Side-chain changes in a minibinder against a Desulfobaculum response regulator receiver domain

The starting design is a 68-residue minibinder, two glutamate-rich helices joined by a short loop, and it has no reliably predicted way of sitting on its target. That target is a response regulator receiver domain-containing protein from Desulfobaculum, possibly just one domain of it. All structures and binding effects here are inferred by computation, not observed.

Target: MHVLLVEDECITRECARLSLQDHGYTVTAVPNGHEAVELAKKSPWNIDVVFMDLQMPIMDGREAAKQLKNIPAAQDTPIVAVSACDTCDSQNCTQNGFAYCLAKPYNVLDLLRKLKEVFPSTHS

Starting design: SKEEEIEELLEQLRELRKHNRDFIEEVIEEYPDEEDEEEASRLVRENEREYLRALREILEKLKEVEQQ

Modelled complex:
Amino acid sequence: MHVLLVEDECITRECARLSLQDHGYTVTAVPNGHEAVELAKKSPWNIDVVFMDLQMPIMDGREAAKQLKNIPAAQDTPIVAVSACDTCDSQNCTQNGFAYCLAKPYNVLDLLRKLKEVFPSTHS
Amino acid sequence: SKEEEIEELLEQLRELRKHNRDFIEEVIEEYPDEEDEEEASRLVRENEREYLRALREILEKLKEVEQQ
């Protein structure tokens, strides 16, 4: 299972990456939505799910998600919106093109539970 | 030495990550049901602040030693 983690704060990104790796996931971590889109354009896309932080100062994660959906390799990859809890509900997520939401602050258990929700048959 | 200091920090990192992974596995085992999810999340959140503080310190020290 390969996770693309989009998070602009370096230590936060590394902590989340290491936490997911410790629980058996392959993780690619990028600092912004532009890098995520470039990855989809230039490389074989082997990403099973994207965690897109919407609270990044440089690029709107909503725009990056829209661009990913227009790239054939990435268009079917589920995108989890990561944002403050006051904007993280299923109705708001669907209207913005995200399949799933994850509220900040989150811990590793929240990440694991979200992945189970996205891929319910991968638990074993 | 520089190499010894890096090795010490990497060992600390391995032990910290193993301890946290074992803790999360224990919580999952102790609180397996959906009705337990809020309590499990509370326990993990309380632990995670200490874990992330320690992890950040080790990562920052590794970065500093590399720059020497």
């Amino acid at each position: 299972m390969h996770v693309l983690l989009v998070e602009d704060e370096c230590i936060t990104r590394e902590c989340a990456r290491l936490s997911l790796q410790d629980h058996g996931y392959t993780v690619t971590a990028v600092p912004n939505g532009h890098e995520a889109v470039e990855l989809a354009k230039k490389s074989p896309w082997n990403i099973d799910v994207v965690f897109m932080d919407l609270q990044m100062p440089i690029m709107d994660g909503r725009e990056a998600a829209k661009q990913l959906k227009n790239i054939p390799a990435a268009q079917d990859t589920p995108i989890v919106a990561v944002s403050a809890c006051d904007t993280c509900d299923s109705q708001n997520c669907t209207q913005n093109g995200f399949a799933y939401c994850l509220a900040k602050p989150y811990n590793v258990l929240d990440l694991l539970r979200k992945l189970k929700e996205v891929f319910p048959s991968t638990h074993s | 030495s520089k190499e010894e200091e890096i090795e010490e920090l990497l060992e600390q990192l391995r032990e910290l990550r193993k301890h946290n992974r074992d803790f999360i596995e224990e919580v999952i085992e102790e609180y397996p049901d959906e009705e337990d999810e809020e309590e499990a999340s509370r326990l993990v959140r309380e632990n995670e602040r200490e874990y992330l503080r320690a992890l950040r310190e080790i990562l920052e020290k590794l970065k500093e030693v590399e720059q020497q």

Each trial is compared with the parent sequence, meaning the best design up to that point. Substitutions are always in the binder.

1. E4G, near the start of helix 1, leaves predicted binding about the same. Glycine removes a negative charge and generally makes a helix less stable, but neither version settles on the target, so there are no contacts to compare. The parent sequence keeps E4.

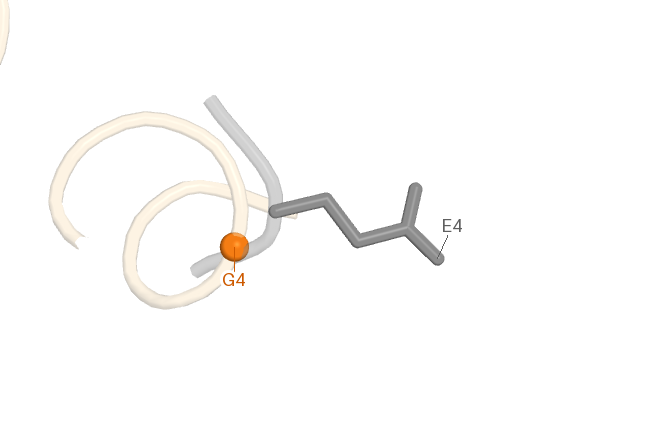
The E4G site, with no target residue near enough to draw; close-ups show the old side chain in gray, the new in orange and target residues in blue. The close-ups each come from a single predicted structure, whose polar contacts are dashed; the text counts only contacts that most of the models share.

2. With E48M in helix 2, the design is predicted to bind worse. Methionine trades a hydrogen-bonding carboxylate for a flexible, nonpolar chain. The placement is uncertain both before and after, so contacts cannot explain the drop. E48 stays.

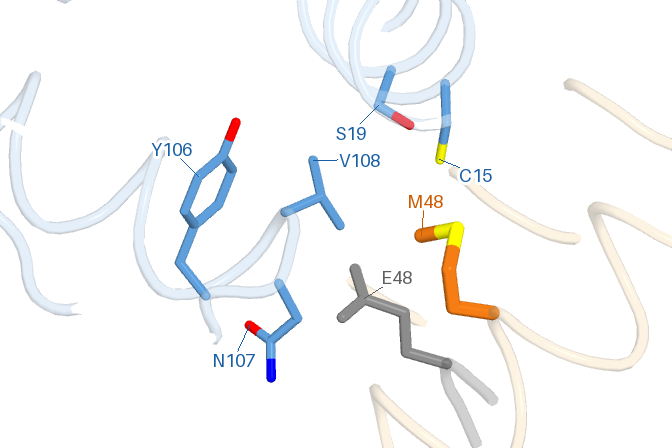
E48M with target residues C15, S19, Y106, N107 and V108.

3. E25D in helix 1 and E37F in helix 2 together give stronger predicted binding. The binder now has a defined position, with D25 hydrogen bonding to target H23 and F37 lying against target L109 and R113. An aromatic ring suits a leucine and the long stem of an arginine, while aspartate offers a short polar link to histidine. Either substitution or both could be responsible, and both enter the parent sequence.

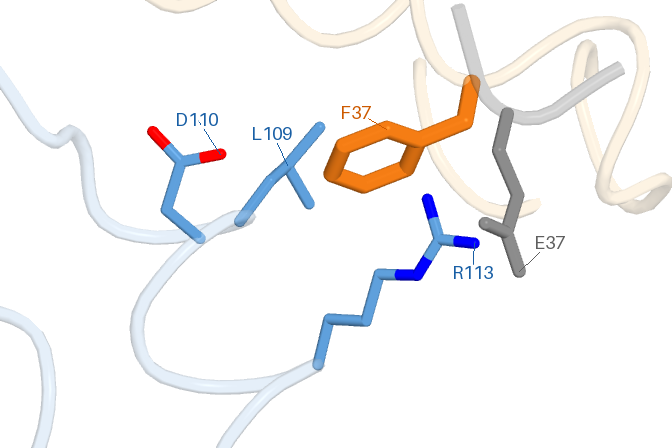
E37F beside target L109, D110 and R113.

4. R17K, in helix 1, is expected to be a much weaker binder. R17 rests against target L18 and D22 and forms a salt bridge with D22; with lysine, the model can no longer place the binder reliably. The charge is unchanged, so what matters is probably arginine's reach and its flat guanidinium group, which can meet a carboxylate at two points. R17 is kept.

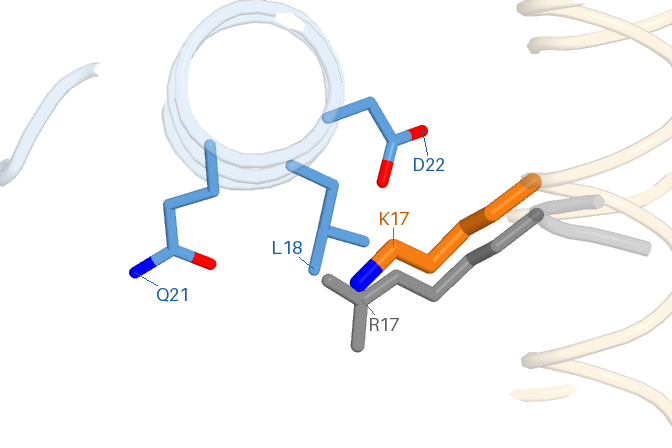
R17K near target L18, Q21 and D22.

5. Predicted affinity is lower for I24S in helix 1 combined with S41E in helix 2. In the parent sequence, I24 fits against target H23 and V108, and S41 hydrogen bonds to target N107, including through the backbone. The variant has no dependable placement. Serine gives up nonpolar bulk at 24, and glutamate may be too long at 41, but the two effects cannot be separated. Neither is adopted.

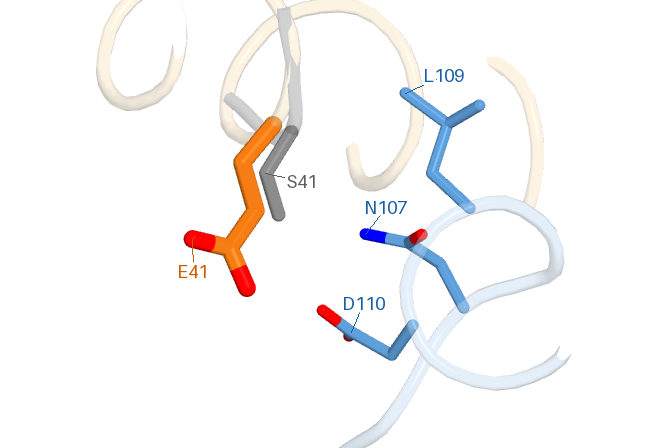
S41E, with the variant overlaid on the earlier design's pose, near target N107, L109 and D110.

6. S41Y alone makes predicted binding far weaker. The hydrogen bonds from S41 to target N107 disappear along with any clear binding position. Tyrosine still has a hydroxyl, but carries it at the end of a large ring. The helix probably passes too close to the target here for such bulk, which would also fit the previous trial. Serine remains.

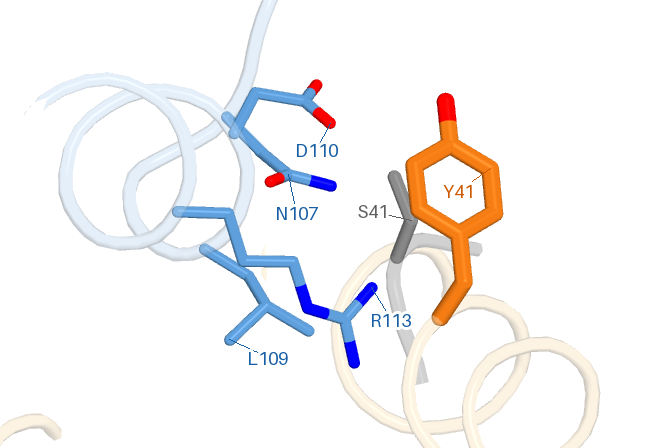
S41Y with target N107, L109, D110 and R113.

7. The D25Y variant, changed in helix 1, is predicted to bind much worse. It gives up the hydrogen bond from D25 to target H23, and the complex becomes ill-defined. A large ring seems a poor substitute for a compact acid beside this histidine, though lost bonding and added bulk could each contribute. D25 stays.

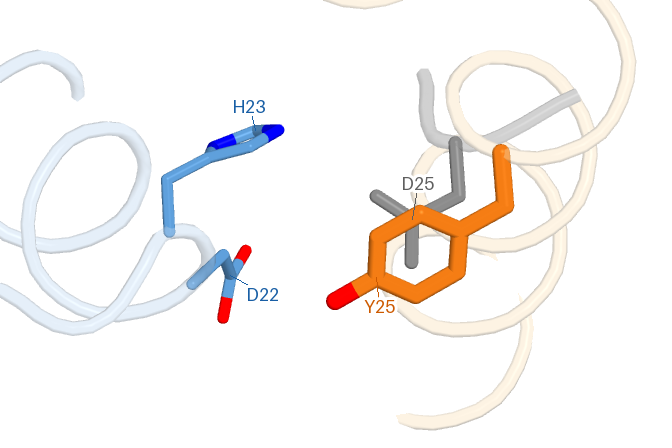
D25Y next to target D22 and H23.

8. L52A, in helix 2, gives much higher predicted affinity. L52 presses against target I11 and C15, whereas alanine only grazes them, and elsewhere binder N20 gains a hydrogen bond to target S19. A plausible reading is that leucine props the surfaces apart and the smaller residue lets the binder seat better, so more local packing is not always useful. A52 joins the parent sequence.

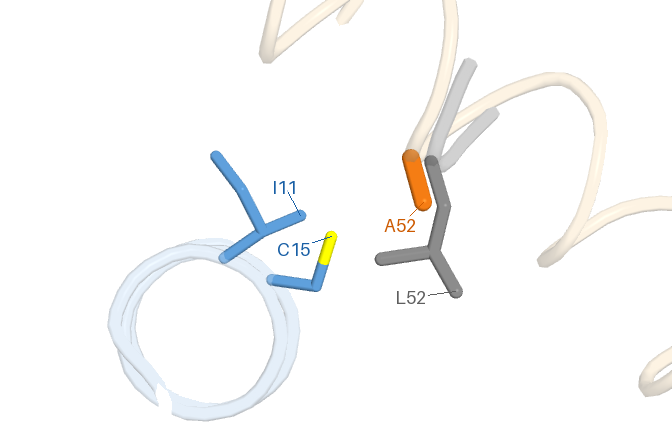
L52A facing target I11 and C15.

9. Y51H, one position earlier in helix 2, is expected to be a far weaker binder. Y51 sits against target C15, which histidine hardly reaches. The smaller, more polar ring probably covers this nonpolar side chain less well, so trimming has opposite effects at neighbouring positions. Y51 is retained.

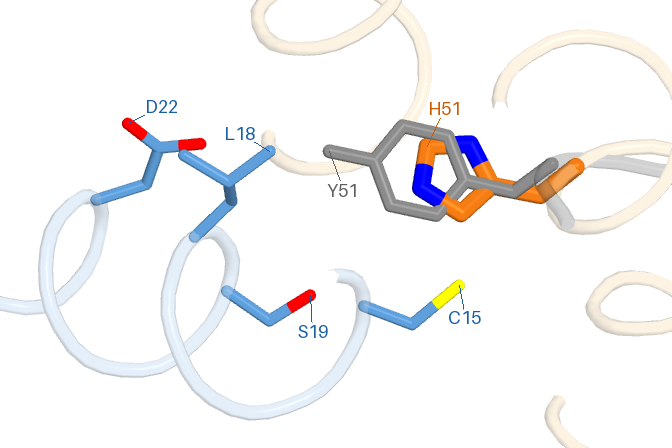
Y51H among target C15, L18, S19 and D22.

10. R17K is tried again, now with A52 present, and predicted binding is once more far weaker. Arginine's salt bridge to target D22 and its contact with L18 are lost, and the placement again becomes uncertain. The improvement in helix 2 does not make up for lysine here, so arginine stays.

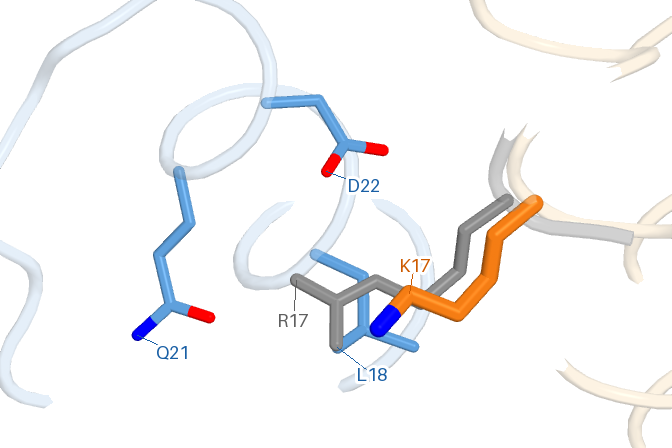
R17K in the A52 background, with target L18, Q21 and D22.

11. With R45S in helix 2, the design is predicted to bind better. The long arginine only brushes target N107, while serine forms a hydrogen bond to it. A short hydroxyl side chain seems well placed for this loop asparagine, much like binder S41 one turn away. S45 is carried forward.

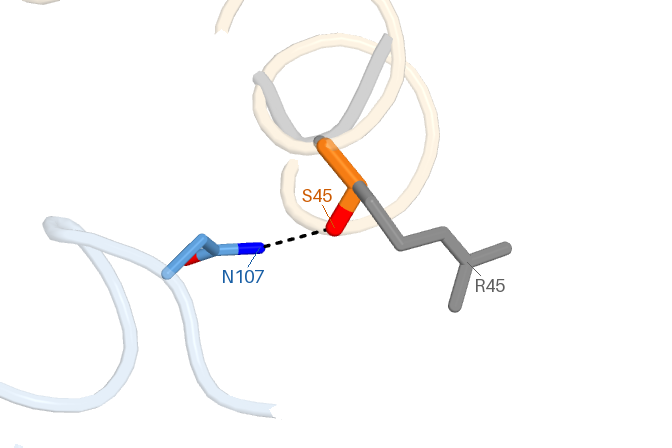
R45S beside target N107.

12. E34D and Y51F, both in helix 2, leave predicted affinity essentially unchanged. D34 keeps the salt bridge that E34 makes with target R113, and F51 lies against target C15 as tyrosine does. Set beside Y51H, this suggests that position 51 needs the six-membered ring more than the hydroxyl. The parent sequence is unchanged.

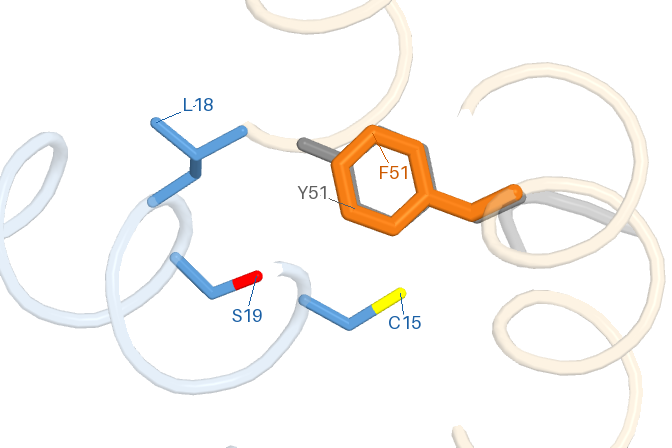
Y51F with target C15, L18 and S19.

13. R21Y in helix 1, paired with the reversal A52L in helix 2, is predicted to bind much worse. Y21 touches target H23 as well as D22, which R21 already contacts. L52 presses on target I11 and C15 again, and binder E48 picks up contact with C15. However, the hydrogen bonds from binder N20 to target S19 and from binder D25 to target H23 vanish, as does a contact between binder F37 and target D110. Given trial 8, leucine could account for much of the loss, leaving tyrosine's share unknown. Both are dropped.

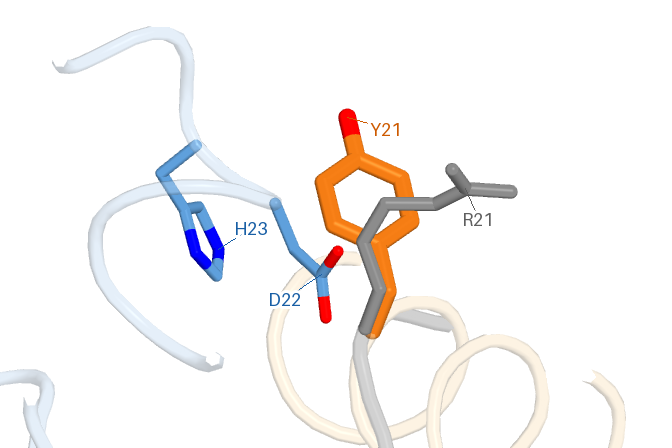
R21Y near target D22 and H23.

14. R21K, in helix 1, makes little difference to predicted binding. Lysine rests against target D22 just as arginine does. Unlike R17, R21 makes no salt bridge there, which may be why the same swap is tolerated at this position. The parent sequence keeps R21.

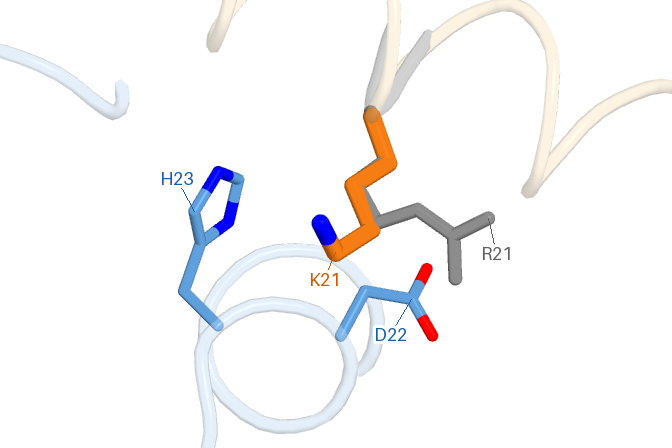
R21K near target D22 and H23.

15. E38P, in helix 2, is predicted to bind about as well as the parent sequence. Neither residue has a lasting contact with the target. Proline usually disrupts helices, but may be easier to accommodate this near the start of one. E38 stays.

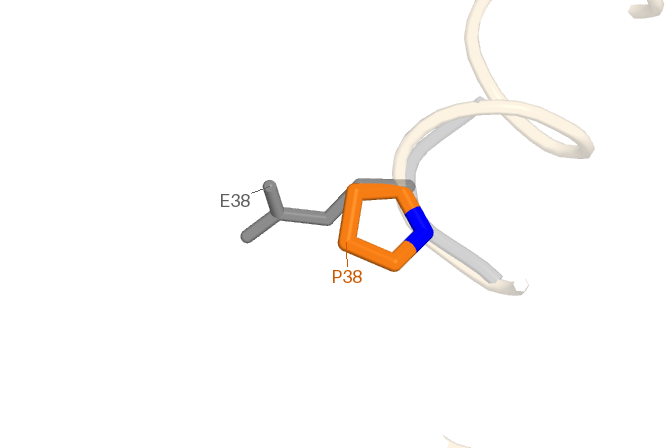
The E38P site, with no target residue within drawing distance.

16. For E34D on its own, predicted affinity is about level. Both acids form the salt bridge with target R113, whose flexible side chain can presumably adjust to a shorter partner. This also suggests that trial 12 combines two neutral substitutions rather than two that cancel. E34 is kept.

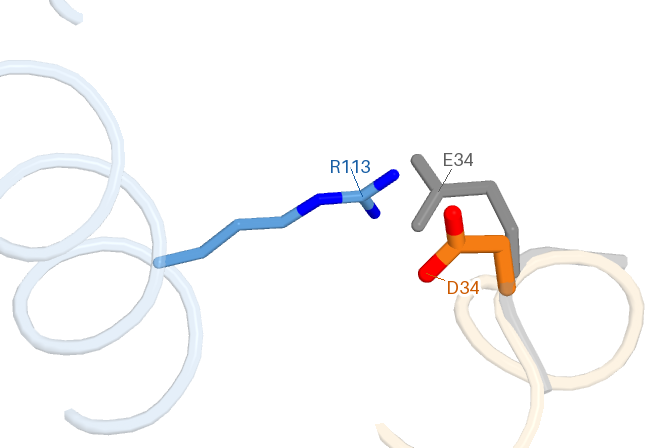
E34D with target R113.

17. I24V, in helix 1, is expected to be a comparable binder. Valine is one carbon smaller but still branched and nonpolar, and it preserves the contacts with target H23 and V108. With no clear gain, isoleucine remains.

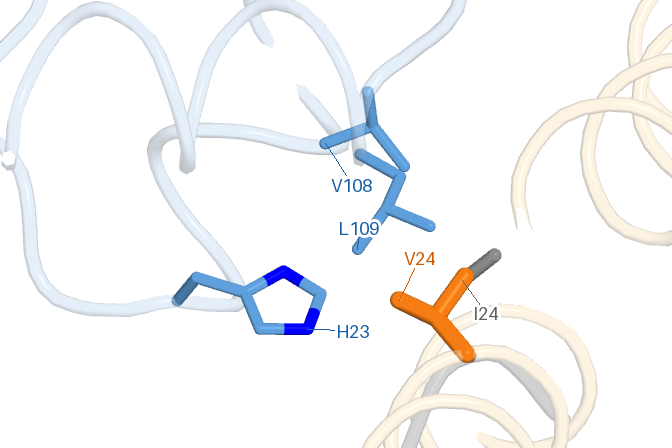
I24V with target H23, V108 and L109.

18. D33G, in the loop between the helices, leaves predicted binding much as it is. Neither aspartate nor glycine engages the target steadily. Binder F37 loses its contact with target D110, apparently at little cost, so that contact looks dispensable. D33 stays.

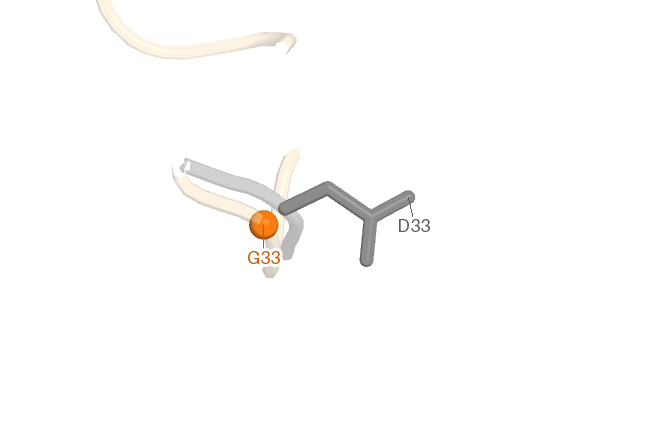
The D33G site, where no target residue is close enough to show.

19. I24Q in helix 1 and V44I in helix 2 together bring no clear change in predicted affinity. Q24 still touches target V108 and now hydrogen bonds to target H23, while binder D25 loses its own bond to that histidine. I44 keeps valine's contact with target N107 but not with L109, and binder F37 again loses target D110. Glutamine may simply take over as the partner of H23, though offsetting effects cannot be excluded. Neither substitution is kept.

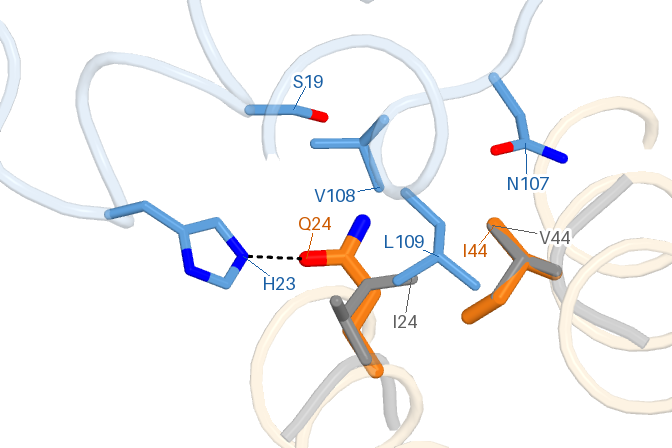
I24Q and V44I with target S19, H23, N107, V108 and L109.

The best design overall comes from trial 11 and carries E25D, E37F, R45S and L52A. It is predicted to bind far better than the starting design, with a confidently modelled interface.

Final design: SKEEEIEELLEQLRELRKHNRDFIDEVIEEYPDEEDFEEASRLVSENEREYARALREILEKLKEVEQQ

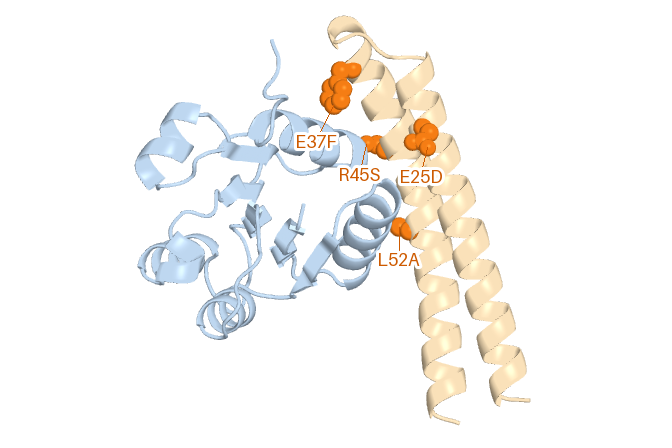
The final complex, with the target pale blue, the binder pale orange and side chains that differ from the start as orange spheres.

Along the target helix running from I11 to H23, the predictions favor arginine at binder position 17 to pair with target D22, with binder N20 bonding to target S19 and D25 to target H23. Position 51 does well with tyrosine or phenylalanine against target C15, while position 52 is better as small as alanine. Binder L55, R56 and L59 extend the contact over target I11, E14, C15 and L18, but are untested.

Around the target's N107 loop and the helix after it, the predictions favor short polar side chains, with serines at 41 and 45 bonding to N107. Binder E48 bonds to the backbone of target V108, which may explain why methionine fares worse there. Binder I28, F37 and V44 supply nonpolar cover for target L109, and either acid at 34 pairs with target R113. Position 24, against target H23 and V108, accepts isoleucine or valine, and glutamine at least alongside I44. Positions 4, 33 and 38 tolerate the changes tried, and 21 accepts lysine.

The choices to avoid, by these predictions, are lysine at 17, tyrosine at 25 or 41, methionine at 48, histidine at 51, leucine at 52, and the pairing of S24 with E41.